Nanobody variants against S100-A5

Target, protein S100-A5: METPLEKALTTMVTTFHKYSGREGSKLTLSRKELKELIKKELCLGEMKESSIDDLMKSLDKNSDQEIDFKEYSVFLTMLCMAYNDFFLEDNK

Starting binder, a 115-residue nanobody: QVQLVESGGALVQPGGSLRLSCAASGFDSIISVERWYRQAPGKEREWVAGMLAFVGPTSYEDSVKGRFTISRDDARNTVYLQMNSLKPEDTAVYYCNVSLMGSYWGQGTQVTVSS

Modelled complex:
Amino acid sequence: METPLEKALTTMVTTFHKYSGREGSKLTLSRKELKELIKKELCLGEMKESSIDDLMKSLDKNSDQEIDFKEYSVFLTMLCMAYNDFFLEDNK
Amino acid sequence: QVQLVESGGALVQPGGSLRLSCAASGFDSIISVERWYRQAPGKEREWVAGMLAFVGPTSYEDSVKGRFTISRDDARNTVYLQMNSLKPEDTAVYYCNVSLMGSYWGQGTQVTVSS
Repeated sequence: METPLEKALTTMVTTFHKYSGREGSKLTLSRKELKELIKKELCLGEMKESSIDDLMKSLDKNSDQEIDFKEYSVFLTMLCMAYNDFFLEDNK
Repeated sequence: QVQLVESGGALVQPGGSLRLSCAASGFDSIISVERWYRQAPGKEREWVAGMLAFVGPTSYEDSVKGRFTISRDDARNTVYLQMNSLKPEDTAVYYCNVSLMGSYWGQGTQVTVSS
């Protein structure tokens, strides 16, 4: 029994592991894995290398060049907040 | 310190074009909501255009749709408003706004459309 919201949460978790399991540590996303996750799962098309670097810098709090699940979750939360802000503007 | 600096406002004839810039500094997040507003003398500030910077969707107030285009240069951390087919009704001070982890405003740039 899984509600739509629970399915959304499960999808976030399985998506992380789909990409983190490809190379290196299975518990973190490398730069390459993060780039692929964003490109394929968020339909953002081709991202500039500098944009990925900026994202890594903002998310990678321990500066190990890897994104753990906590950092990934913060990224998704920031996206949710941005979508909410953007779509609440009544004068759009 | 976060600073937004608009530029590009000018006096232009009806039918003309201008491109406004909003340069951001001290703001590191690549995920943001960026908007242009305008305020004519004696009127309330009104929304003109908006953009989800990282994700890409844009939206426009009906009266500028098809004439104005919001865009972004990530490398320069700069938001643009391309304004074409300008009308006297577009005369206003134009403000950029960047939000998400706070709300930040520029000081505005004057656009005057007059023959």

The site is a largely helical, hydrophobic surface with an acidic edge. At the start, binder F54 sits among target I38, L44, M47, F75 and L79, binder V33 and L52 meet target A82 and F86, and binder R35 reaches the acidic target residues D85 and E89. Numbering is sequential along each chain and follows no antibody scheme. All structures and outcomes here are computed predictions, with nothing measured in a lab.

Variant 1. The starting design receives I31L, P57R and S99F. Binder I31 in CDR1 rests on target F75, M78 and L79, P57 in CDR2 on target F86, and S99 in CDR3 hydrogen-bonds to target D85. The combination tends to improve predicted binding and becomes the running best. L31 now meets target L55, F75 and M78, R57 stays on target F86, and F99 lies against target M81 and D85. Binder M101 also reaches target M78. Added hydrophobic burial plausibly outweighs the lost hydrogen bond and some lost packing elsewhere, though no mutation can be credited alone.

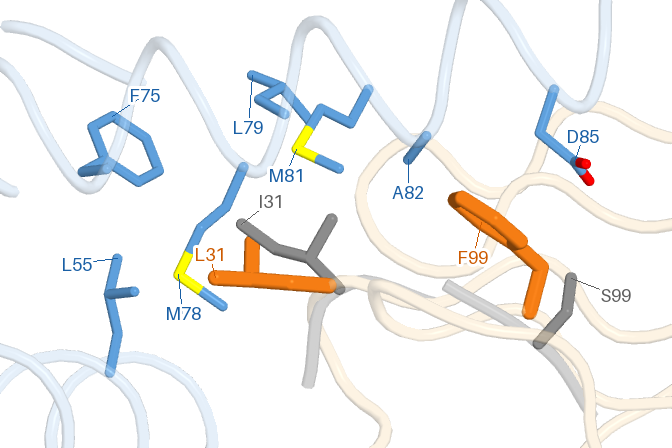
Binder I31L and S99F, with old side chains gray and new ones orange, beside target L55, F75, M78, M81 and D85 in blue. Throughout, dashed lines are the polar contacts of just the one model drawn; only those that persist from model to model count as bonds in the text.

Variant 2. D28S and R35F both fall in CDR1. Binder D28 only grazes target D54 and S58, whereas R35 forms a salt bridge with target D85, hydrogen-bonds to its backbone and rests on target E89. The pair is expected to lower affinity sharply and is dropped. No reliable bound structure emerges. The likelier cause is R35F, since phenylalanine offers the acidic edge neither a charge nor a hydrogen-bond donor.

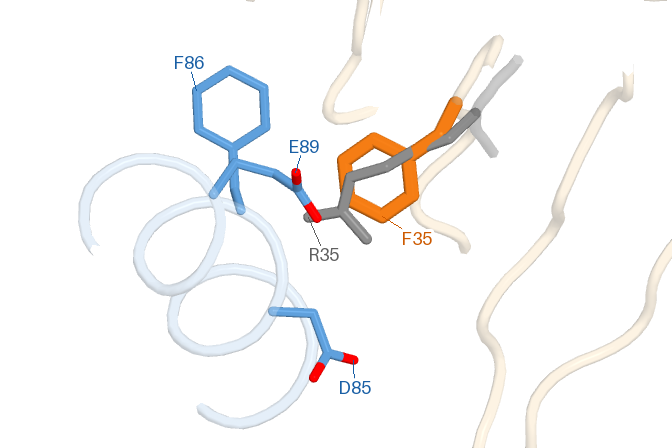
Binder R35F with target D85, F86 and E89.

Variant 3. The mutations are S29G, L31I and R57L. Binder S29 has no stable partner, L31 contacts target L55, F75 and M78, and R57 contacts target F86. The predicted change in binding is a large decrease, and the running best stands. The new placement is too uncertain for contacts to explain this. Isoleucine 31 fits in the starting design, so suspicion falls on a more flexible CDR1 or the lost arginine.

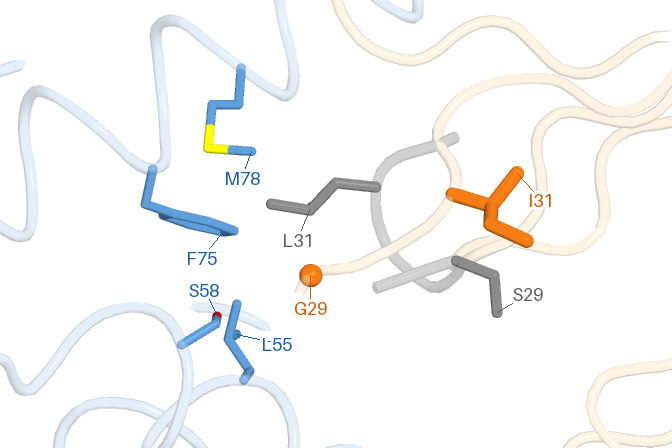
Binder L31I and S29G, overlaid on the earlier design's pose, with target L55, S58, F75 and M78.

Variant 4. M51E, L52V, F54A and F99I come together. Binder M51 brushes target F86, L52 covers target A82, Y83 and F86, F54 fills the pocket around target I38, L44 and F75, and F99 lies on target M81 and D85. Predicted binding moves steeply downward, and the set is discarded. The complex cannot be modelled with confidence. Alanine would leave the hydrophobic pocket largely empty, a plausible cause among several.

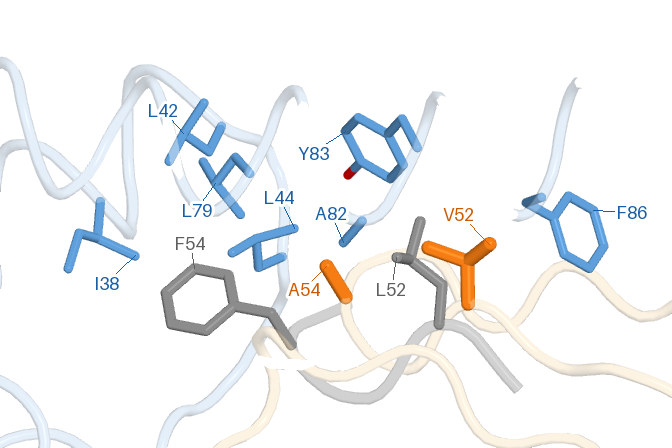
Binder F54A and L52V with target I38, L42, L44, L79, A82, Y83 and F86.

Variant 5. L52V, V55T and R57M all lie in CDR2. Binder L52 contacts target A82, Y83 and F86, V55 contacts target L44, and R57 contacts target F86. They leave the modelled hold on the target much looser than that of the running best, which stays. No dependable pose is found. Valine is shorter than leucine and branches nearer the backbone, so it may fall short of the target's aromatic rings.

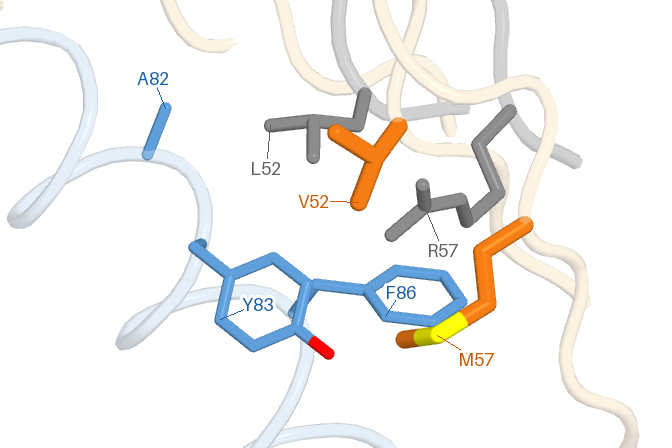
Binder L52V and R57M with target A82, Y83 and F86.

Variant 6. R35K, L52V and R57F alter the binder's salt bridge to target D85 and two of its side chains on target F86. This set tends to worsen predicted binding severely and is not kept. The binding geometry is unresolved. Lysine keeps the charge but lacks arginine's broad hydrogen-bonding head, although the recurring L52V could equally be responsible.

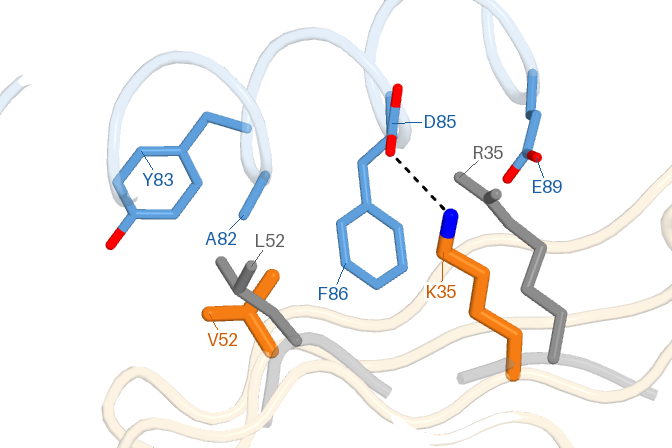
Binder R35K and L52V with target A82, Y83, D85, F86 and E89.

Variant 7. The mutations are R35Y, L52V, V55S and F99P. Binder R35 and F99 both contact target D85, L52 sits on target A82, Y83 and F86, and V55 on target L44. They are expected to lower affinity greatly, so the running best is unchanged. With no trustworthy structure the cause is open: the salt bridge cannot form, position 52 shrinks, and proline may distort CDR3.

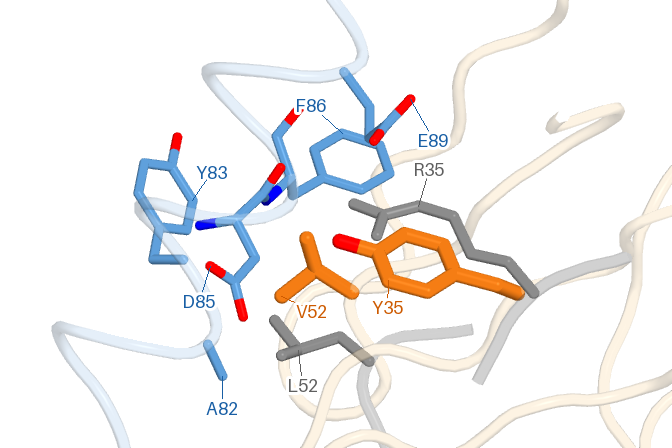
Binder R35Y and L52V with target A82, Y83, D85, F86 and E89.

Variant 8. T58V accompanies F99K. Binder T58 in CDR2 skims target F86, and F99 rests on target M81 and D85. The computed change in binding is a decrease, and neither mutation is kept. V58 remains marginal. K99 gains a salt bridge with target D85 but leaves target M81, and binder M101 loses target M78. Hydrophobic cover at position 99 therefore seems worth more than another charge pair.

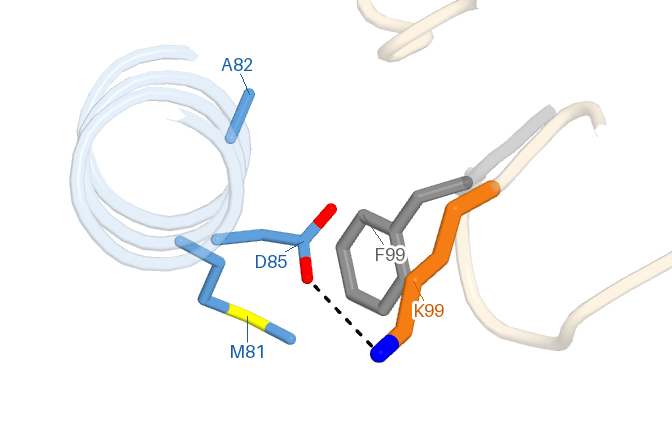
Binder F99K with target M81, A82 and D85.

Variant 9. D28E, L31F, L52P and F99D span all three CDRs. Binder D28 is peripheral, L31 meets target L55, F75 and M78, and L52 and F99 lie along the target helix between M81 and F86. The direction of predicted binding is sharply downward, and the set is dropped. No clear pose remains. Proline may bend CDR2, and aspartate at 99 would put a like charge beside target D85.

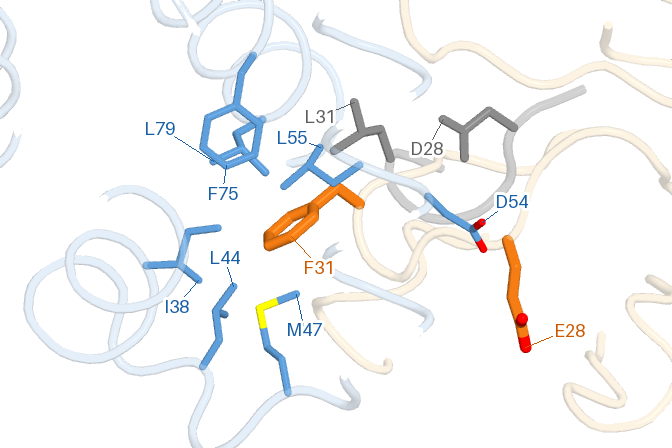
Binder L31F and D28E with target I38, L44, M47, D54, L55, F75 and L79.

Variant 10. The mutations are L31Q, R35H and R57P. Binder L31 occupies the patch at target L55, F75 and M78, R35 pairs with target D85, and R57 leans on target F86. They leave the predicted hold far looser, and the running best remains. The model gives no settled arrangement. Proline 57 restores the starting residue, so likelier causes are a polar amide in a nonpolar patch and a short, mostly neutral histidine replacing arginine.

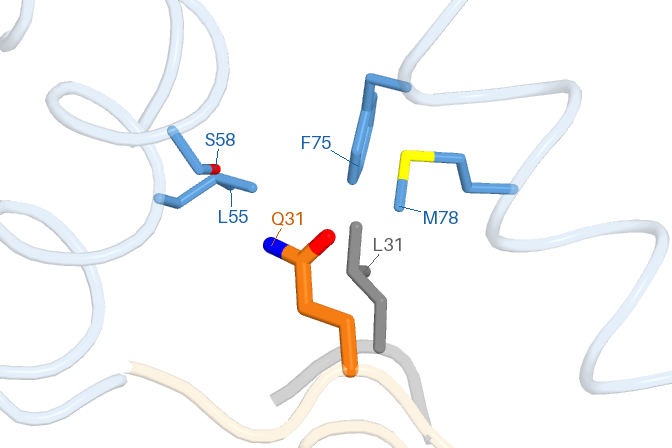
Binder L31Q, overlaid on the earlier design's pose, with target L55, S58, F75 and M78.

Variant 11. V33T, M51F, L52P and F54I come together. Binder V33 and L52 share target A82 and F86, M51 grazes that same ring, and F54 fills its hydrophobic pocket. The set tends to weaken predicted binding greatly and is discarded. New contacts cannot be read reliably. Proline probably cannot reproduce leucine's packing, and isoleucine, though hydrophobic, may lack the reach of a phenyl ring.

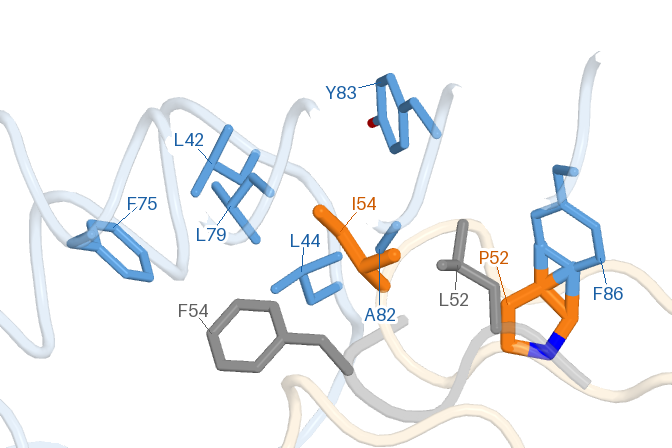
Binder F54I and L52P with target L42, L44, F75, L79, A82, Y83 and F86.

Variant 12. The mutations are I30V, L31G, F54H and R57D. Binder I30 and L31 share target L55, L31 and F54 share target F75, and R57 contacts target F86. Affinity is expected to fall heavily, and nothing is carried forward. The binder finds no convincing placement. Trimming CDR1 while making position 54 more polar would plausibly remove much of the hydrophobic burial.

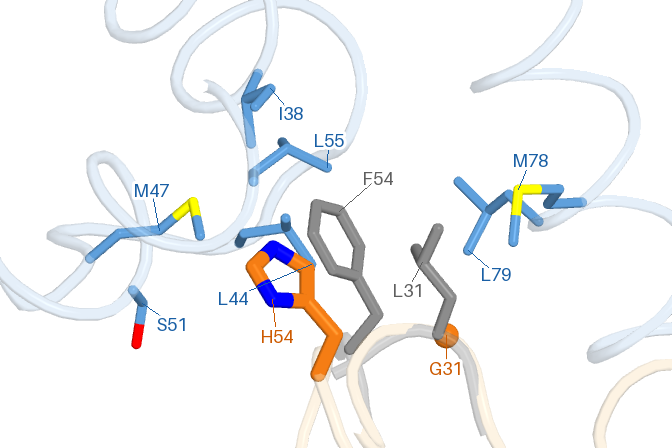
Binder F54H and L31G, overlaid on the earlier design's pose, with target I38, L44, M47, L55, M78 and L79.

Variant 13. R57K and T58P in CDR2 join L100K in CDR3. Binder R57 rests on target F86, while T58 and L100 only brush target F86 and M78, respectively. The predicted change in binding is a large decrease, and the running best stands. The pose is uncertain, and the modest old contacts explain little. Proline may disrupt the backbone, or lysine 100 may sit poorly beside a nonpolar surface.

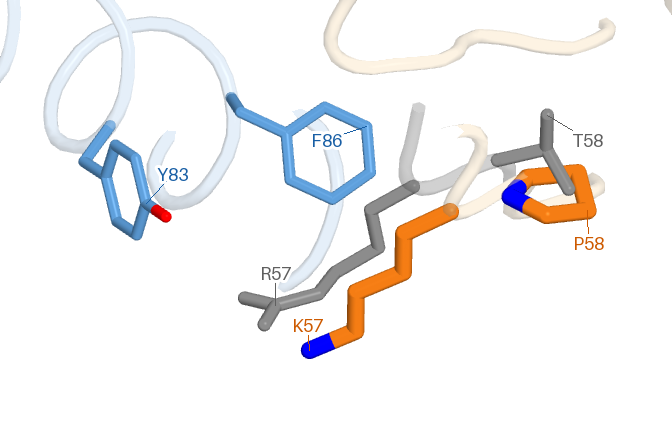
Binder R57K and T58P with target Y83 and F86.

Variant 14. D28Q is paired with A53V. Binder D28 lightly touches target D54 and S58, and A53 in CDR2 has no consistent partner. Predicted binding moves upward, making this the running best. Q28 settles against target D54, V53 still lacks a stable contact, and binder framework D74 gains a salt bridge with target K48. Removing a negative charge beside target D54 may relieve repulsion, though valine could also help by shaping CDR2.

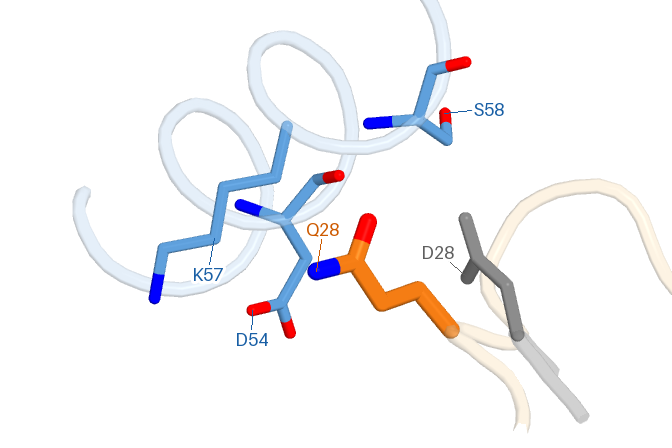
Binder D28Q with target D54, K57 and S58.

Variant 15. The mutations are S29P, I30L, V55S and L100Y. In the running best, binder S29 has no lasting contact, I30 meets target S51, V55 grazes target Y83, and L100 grazes target M78. The set leaves the modelled hold tighter and becomes the running best. L30 spans target M47, S51 and L55, and Y100 rests on target M78, while S55 stays marginal and P29 has no stable partner. Binder Q28 hydrogen-bonds to the backbone of target D54, and binder F54 forms a backbone-to-backbone hydrogen bond with target G45, although the salt bridge to target K48 goes. Broader packing and a stiffer CDR1 may both contribute.

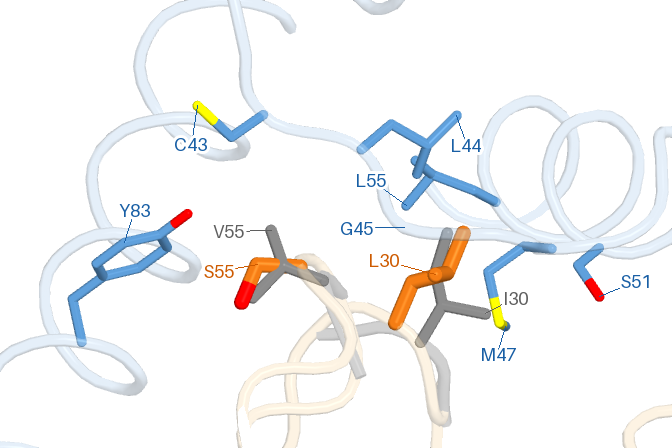
Binder I30L and V55S with target C43, L44, G45, M47, S51, L55 and Y83.

Variant 16. L31F, V33A, G50K and R57Y come together. Binder L31 contacts target L55, F75, M78 and L79, V33 contacts target A82 and F86, G50 skims target F86, and R57 lies on target F86 and F87. The set tends to worsen predicted binding and is dropped. F31 adds target L59, K50 hydrogen-bonds to the backbone of target F86, and Y57 keeps arginine's partners. However, A33 loses target A82, and binder Q28 and L30 lose target L55. The bulkier F31 may displace its neighbours while alanine leaves a gap, so new contacts need not mean a better fit.

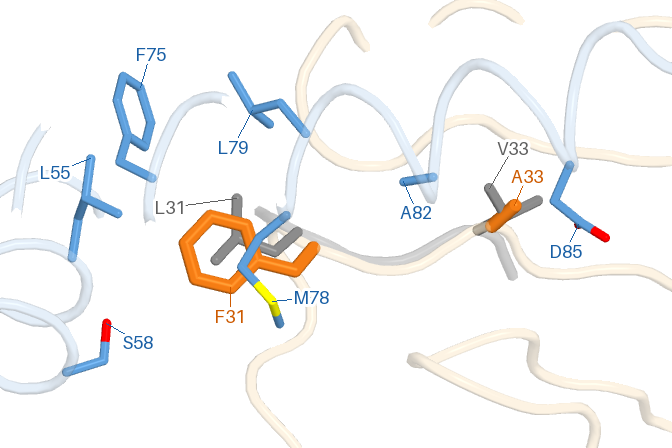
Binder L31F and V33A with target L55, F75, M78, L79, A82 and D85.

Variant 17. S32R accompanies F99L. Binder S32 in CDR1 brushes target A82, and F99 covers target M81, A82 and D85. The pair is expected to lower affinity sharply and is not kept. R32 finds no stable partner, L99 retains only target D85, and binder R35 loses both its salt bridge and its hydrogen bond to that residue. The ring at 99 may support this part of the interface, or the added arginine may disturb it.

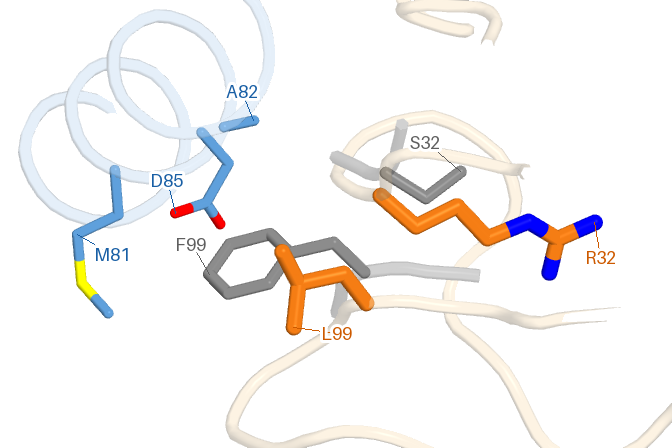
Binder F99L and S32R with target M81, A82 and D85.

The overall best is variant 15, which has a confidently modelled interface and is predicted to bind far better than the start. It carries D28Q, S29P, I30L, I31L, A53V, V55S, P57R, S99F and L100Y.

Final sequence: QVQLVESGGALVQPGGSLRLSCAASGFQPLLSVERWYRQAPGKEREWVAGMLVFSGRTSYEDSVKGRFTISRDDARNTVYLQMNSLKPEDTAVYYCNVFYMGSYWGQGTQVTVSS

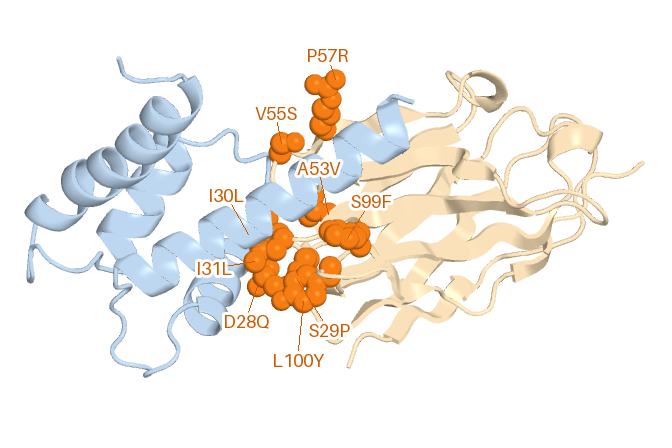
The whole final complex, with the target pale blue, the binder pale orange and side chains that differ from the start as orange spheres.

The predictions favor a binder that covers the target's hydrophobic surface with closely fitting side chains, though every variant combines mutations and each single-position preference is an inference. Binder F54 fills the pocket lined by target I38, L42, L44, F75 and L79. Leucines at binder positions 30 and 31 cover the region around target L55, while binder V33, L52 and R57 surround target F86. In CDR3, phenylalanine at 99 and tyrosine at 100 suit target M81 and M78. Among polar positions, the predictions favor arginine at 35, paired with target D85 and D90 in the final model, and neutral glutamine at 28 beside target D54.

They disfavor replacing binder R35, L52 or F54, since every variant that does so fares far worse, even with conservative substitutions. Other changes to avoid are glycine, a polar residue or extra bulk at 31, loss of the ring at 99, and proline at 52 or 58. The room for change appears to lie at the edges of the interface, at binder positions 28 to 30, 53, 55 and 100, provided the hydrophobic core and R35 stay in place.